# Minibinder mutations against a phosphoribosyltransferase domain-containing protein

The target is a phosphoribosyltransferase domain-containing protein from the Microgenomates group.

Target sequence: MFINREEAGKRLALLILKEKELKNTVIIAIPRGGVVIGRVVSDILEIPLEVLIVKKIPAPNNPELAIGATGSDGVVFWDGDIVKSLRLTKKDKENALLSTQEVIKAREKNLGLKLPDVYRKKILLVDDGVATGSTVAAASLILKKLGSQKIILAVPVIAKRTKGRLSKYFDKIMALEIPYDFSAVGQFYREFPQVDDEEVSELLRSSRINK

Starting binder sequence: MEIYEKIKKMSLTLRKSKNADILNAESDKEGFILYAPRKKGPASVFDIKTIKKVGEITREQFEELLKKVQ

Structure prediction before any mutation:
């Protein structure tokens, strides 16, 4: 049980220090909660922080069910098992994908964000936890397309089954807690407030490491 | 016996950082990470395997350990 994202981020930073080589590394955080983790890690490790907006693609008739994840650059991760079980047509997938990408582009514009500069850099991809893993899988594909080198996933908590399935997307996966299964990331936090875009902007703007 | 007395007997390694003092303390059976942000104050002590906080030492105690590794 973590007290909050700040405490989890502090412990995660100390775990990451076990890595031998962190030169030429950038922290990529998945908003919104991942930016709180990323800022704490950035401050402690003295490594730059950037943000990658990735959103789950909702199923056409069930917005609470994700069928994949995507970013603004056209890279997509499809959850093949869910797509098959719902018998989605190519048109269904295309419509859901395009709708999601429009939301991402609008959000990037509103926050003044662009795709991160990761060419030939090592990546520490961070989030506040990983349950199903579709967003971090999509993030890995996006970052590879952008020319990143090694990608390390570092999170306070990840489900053991998900960690196994994600091994092909990351050179290494680091976590403080690896429970066998769980339904929601928030169950591992005593305090898990919603993080809004204003807080994300302030965390990025106030970083002394990013100057 | 405080955690500081145990740490004094361990092998100490300084981890370089501009903004914090970070010290590893290890023996055959256990280890700790000592973390002090750049502000004056006590150092937090974390178990090296779990990264859980297990104690705290005073600034004065931490300065004594830093002298041993410099």

Every structure and binding outcome here comes from a computed prediction of the interface, not from a measurement.

## 1. T50I

Q: What happens when the binder's loop residue T50 becomes isoleucine?

A: Predicted binding is greatly reduced. T50 hydrogen-bonds through its backbone to target R11, and the mutant cannot be placed reliably on the target. Isoleucine retains those backbone atoms, so the contact alone does not explain the loss. The starting binder remains the parent sequence.

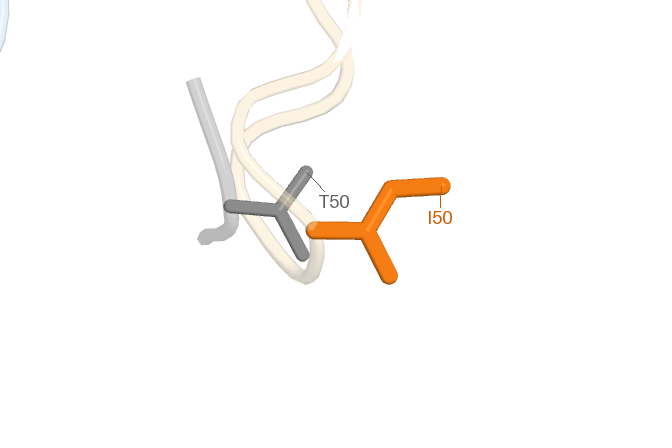
T50I laid onto the parent's pose, with the old side chain gray and the new one orange; target residues, blue in other close-ups, are too distant to appear. Dashes in these pictures mark polar contacts in a single prediction; the description keeps to bonds found in a majority of the models.

## 2. I51K

Q: How does I51K, at the next position in that loop, fare?

A: Predicted affinity decreases sharply. I51 rests against target R11, L14, L15 and L176, and its backbone hydrogen-bonds to R11. With lysine, the binding mode is uncertain, plausibly because a positive charge suits neither the leucines nor the arginine. I51 stays.

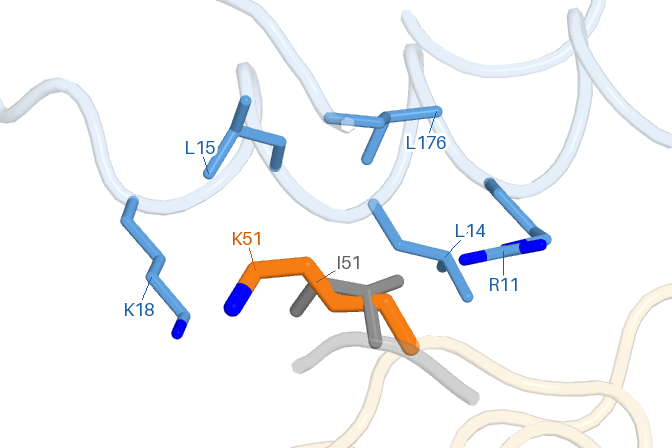
I51K with target R11, L14, L15, K18 and L176.

## 3. F46N

Q: What does F46N do in the binder's fourth strand?

A: It reduces predicted binding. The F46 ring lies against target L14, whereas the mutant has no dependable placement. The smaller, polar asparagine probably cannot replace that hydrophobic contact, and F46 is retained.

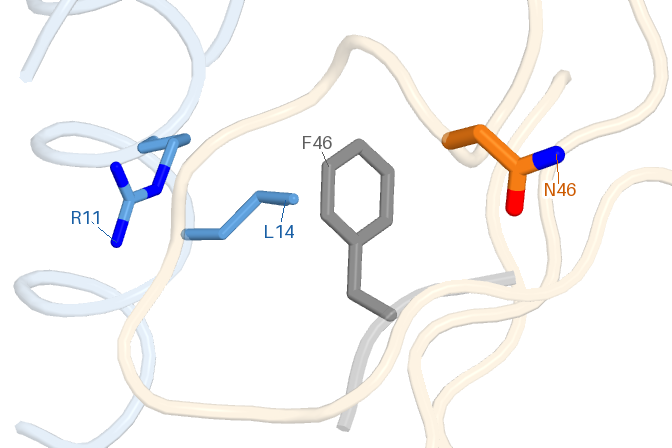
F46N laid onto the parent's pose, beside target R11 and L14.

## 4. S17E

Q: What follows from S17E in the binder's first strand?

A: Predicted affinity decreases. S17 hydrogen-bonds to target E46, and with glutamate no clear bound arrangement emerges. Bringing two negative side chains together is a likely cause, although the extra length may also matter. The parent sequence keeps S17.

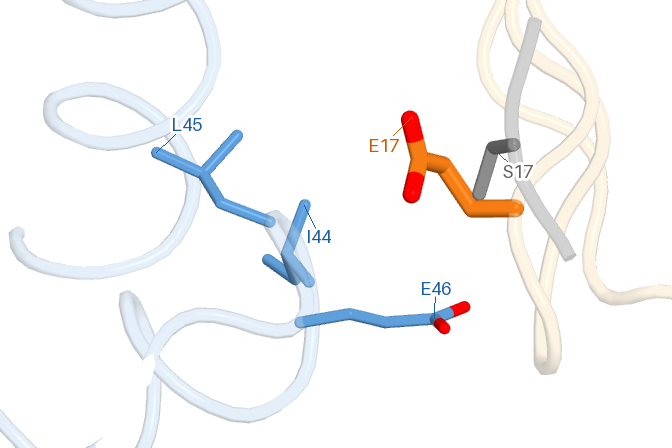
S17E with target I44, L45 and E46.

## 5. K18H

Q: How does the binder respond to K18H, in the loop after that strand?

A: Predicted binding is essentially unchanged. Both residues lean on target E46 and hydrogen-bond to it through the backbone, which suggests that lysine's charge contributes little here. The mutation is not carried forward.

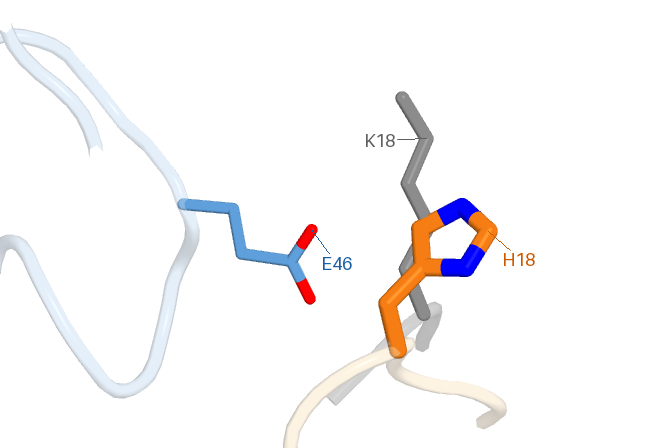
Binder K18H beside target E46.

## 6. I51K and L65I

Q: What if I51K is paired with L65I in the binder's second helix?

A: Predicted binding is greatly reduced. Binder L65 has no consistent target contact, while I51 sits among the target's leucines, and the double mutant cannot be positioned with confidence. I51K alone causes a large loss, so it probably accounts for this one. Neither mutation is kept.

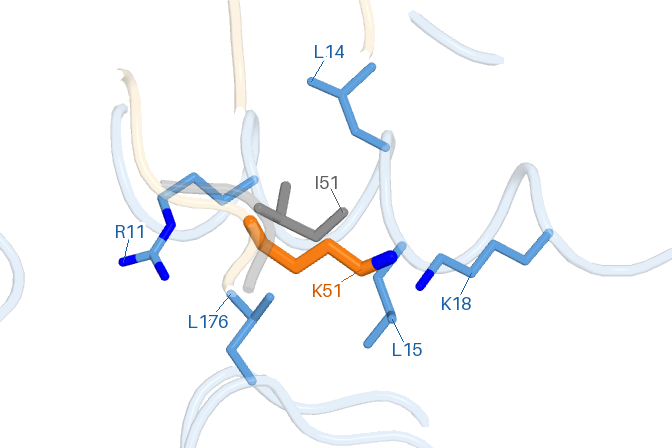
I51K laid onto the parent's pose, among target R11, L14, L15, K18 and L176.

## 7. I33L

Q: What is the effect of I33L in the binder's third strand?

A: Predicted affinity decreases. I33 touches target L14, but the leucine version yields no trustworthy complex. The two side chains have similar size and hydrophobicity, so branching may matter, either for fit or because isoleucine favors strands. I33 stays.

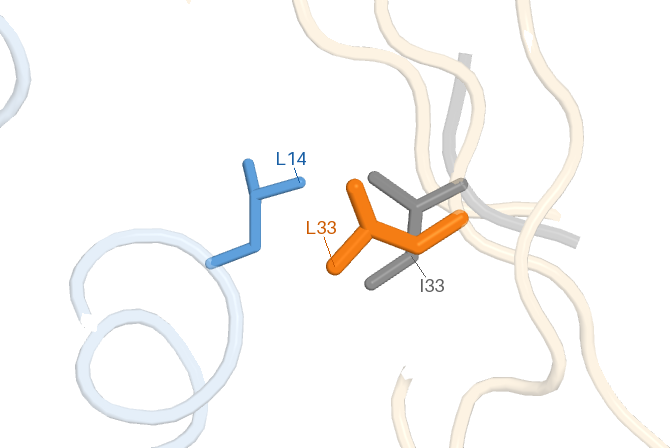
I33L beside target L14.

## 8. R15F

Q: How does R15F, in the binder's first strand, fare?

A: Predicted binding is greatly improved. R15 contacts target L17 and hydrogen-bonds to its backbone. F15 gives up that bond but lies against both L17 and L45, and a nonpolar ring appears to suit these target leucines better than a charged chain. This mutant becomes the parent sequence.

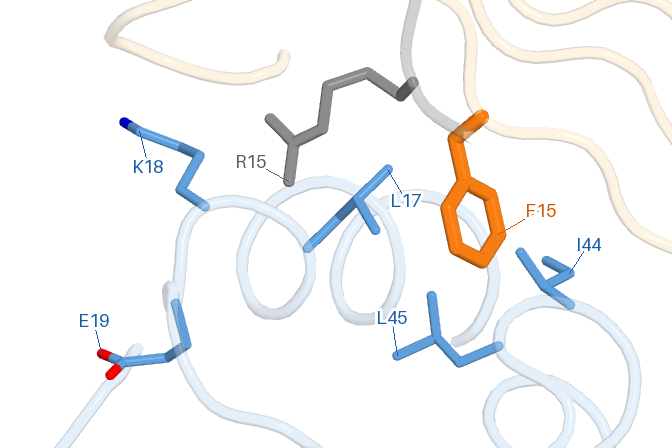
R15F with target L17, K18, E19, I44 and L45.

## 9. I48Y

Q: What happens when the binder's loop residue I48 becomes tyrosine?

A: Predicted affinity stays about the same. The backbone hydrogen bond to target K18 persists, and Y48 also rests against that lysine. The added contact brings no evident gain, so I48 is retained.

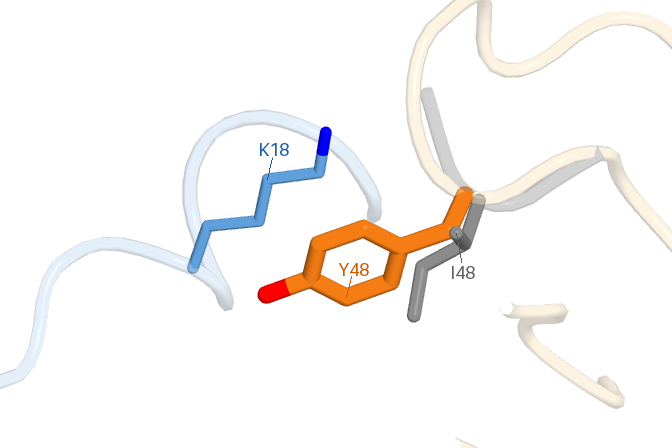
I48Y beside target K18.

## 10. N19K

Q: What does N19K do in the loop following the binder's first strand?

A: It produces a large increase in predicted affinity. N19 hydrogen-bonds to the backbone of target D43, whereas K19 lies along target D43 and I44. Its long hydrocarbon stem may cover I44, and its charge may suit the acidic D43, although no salt bridge appears. N19K joins the parent sequence.

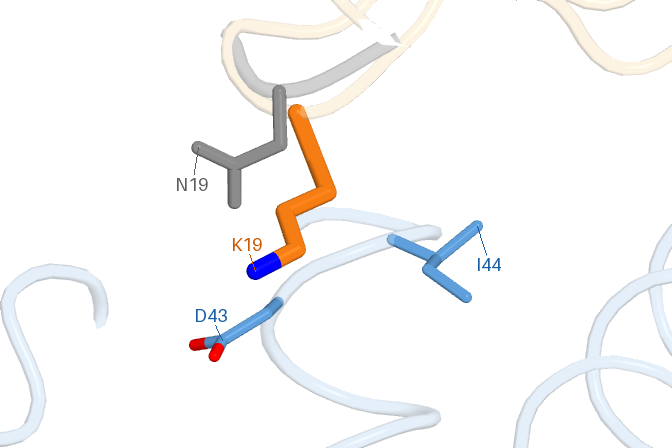
N19K with target D43 and I44.

## 11. F46Y

Q: What comes of F46Y, which adds a hydroxyl to the binder's ring?

A: Predicted binding is about the same. Y46 meets target L14 as F46 does, and binder I33 gains a contact with target K18. The shared aromatic ring seems sufficient, and the mutation is not adopted.

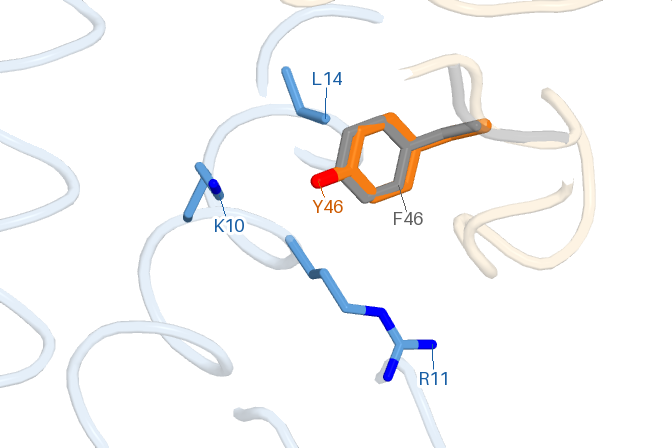
F46Y with target K10, R11 and L14.

## 12. N24Q and S44E

Q: How do N24Q and S44E, in the binder's second and fourth strands, fare together?

A: Predicted binding is improved. Neither original residue contacts the target consistently. Now binder E44 forms a salt bridge with target K10, Q24 grazes target K18, and binder I33 also meets that K18. The charge pair is the likeliest contributor, but neither mutation is tested alone. Both enter the parent sequence.

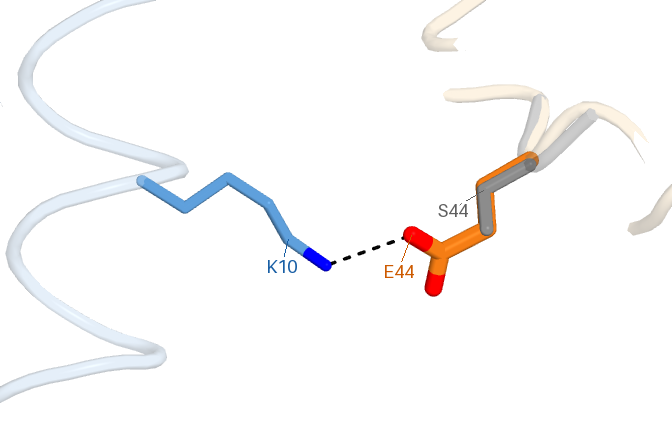
S44E beside target K10.

## 13. I51W

Q: What happens when the binder's loop residue I51 becomes tryptophan?

A: Predicted affinity decreases steeply. W51 keeps the backbone bond to target R11 and still touches L14, L15 and L176, but trades packing against R11 for target K18. That lysine loses its contact with binder I33 and its hydrogen bond to I48. Binder K19 gains a salt bridge with target D43 but leaves target I44. The bulky ring seems to unsettle the wider interface, and I51 stays.

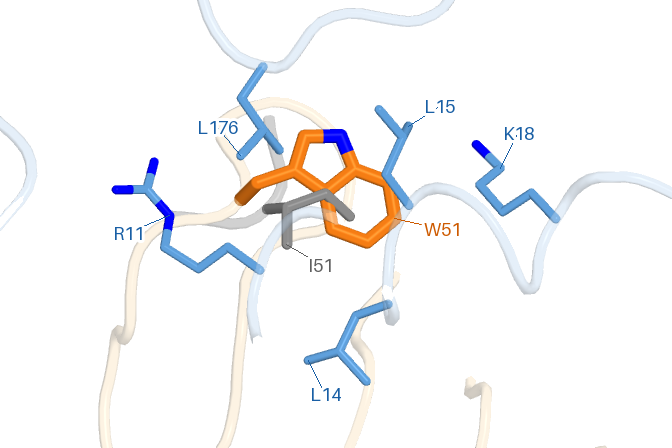
I51W with target R11, L14, L15, K18 and L176.

## 14. F46Y

Q: How does F46Y fare now that the parent sequence carries Q24 and E44?

A: Again, predicted binding is essentially unchanged. Y46 reaches target R11 as well as L14, where F46 touches only L14, but the broader contact offers no clear advantage. F46 remains.

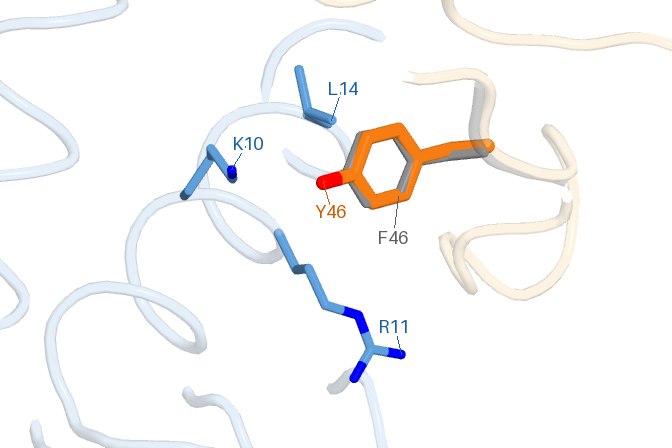
F46Y beside target K10, R11 and L14.

## 15. K19N and E44D

Q: What results from combining the binder's loop mutation K19N with the strand mutation E44D?

A: Predicted binding is greatly reduced. N19 hydrogen-bonds to target E46 instead of lying on target D43 and I44, and the shorter D44 loses the salt bridge to target K10. Binder S17 shifts its hydrogen bond from target I44 to E46, while binder I22 loses contact with target L14 and Y35 gains it. Mutant 10 suggests that losing K19 matters, but each mutation's share is unresolved. Neither is kept.

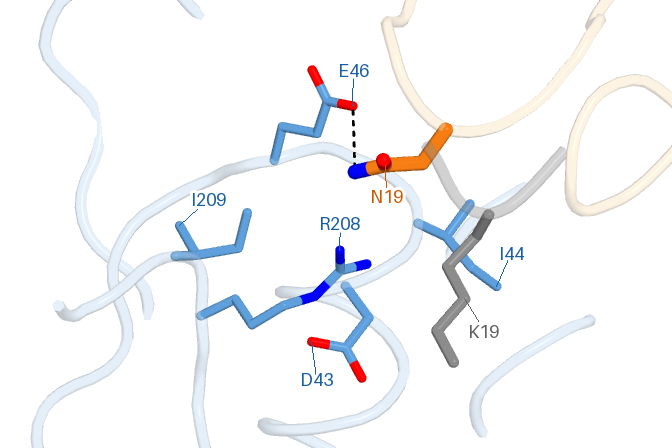
K19N with target D43, I44, E46, R208 and I209.

## 16. F46R

Q: What does F46R do in the binder's fourth strand?

A: A large decrease in predicted affinity follows. With the ring that covers target L14 replaced, the model cannot settle on a complex. Arginine probably suits the leucine poorly and may be repelled by target K10 and R11. F46 stays.

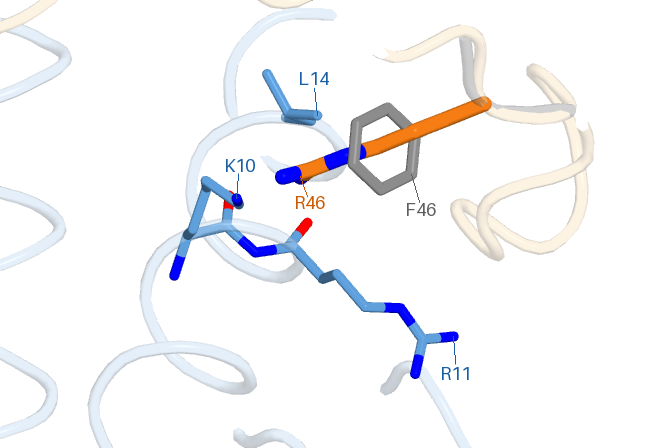
F46R laid onto the parent's pose, near target K10, R11 and L14.

## 17. K18N

Q: What is the effect of K18N in the binder's loop?

A: Predicted affinity holds roughly level. N18 makes the same backbone hydrogen bond to target E46. As with histidine, the main chain appears to do the work, and the parent sequence is retained.

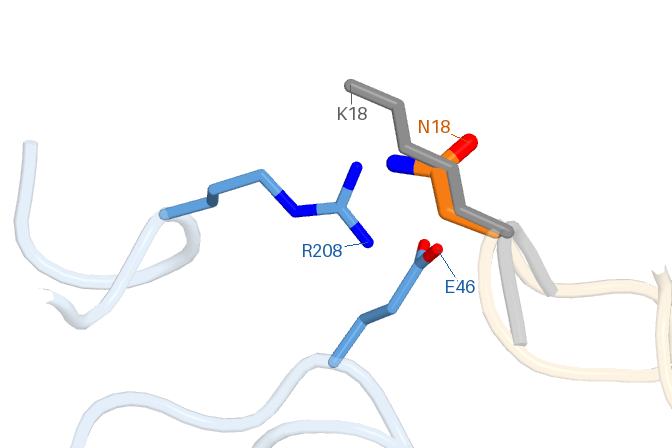
Binder K18N with target E46 and R208.

## What the predictions favor

The best design is mutant 12, which carries R15F, N19K, N24Q and S44E. Its predicted binding is greatly improved over the start, and its interface is modelled with confidence.

Final binder sequence: MEIYEKIKKMSLTLFKSKKADILQAESDKEGFILYAPRKKGPAEVFDIKTIKKVGEITREQFEELLKKVQ

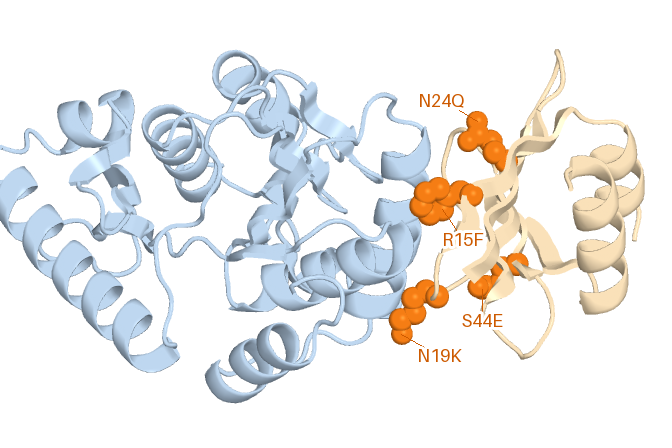
The final complex, with the target pale blue, the binder pale orange and the side chains that differ from the start as orange spheres.

The predictions favor well-fitted hydrophobic side chains over the target's leucines. On the binder, that means phenylalanine at 15 against target L17 and L45, isoleucine at 33 and phenylalanine or tyrosine at 46 against L14, and isoleucine at 51 among L14, L15 and L176.

Around this core, they favor lysine at binder position 19 over target D43 and I44, serine at 17 and threonine at 50. Glutamate at 44, facing target K10, is favored in combination with Q24. Binder positions 18 and 48 hydrogen-bond through their backbones and tolerate the replacements tried.

The predictions argue against lysine or tryptophan at 51, asparagine or arginine at 46, glutamate at 17, leucine at 33, isoleucine at 50, and the pairing of N19 with D44.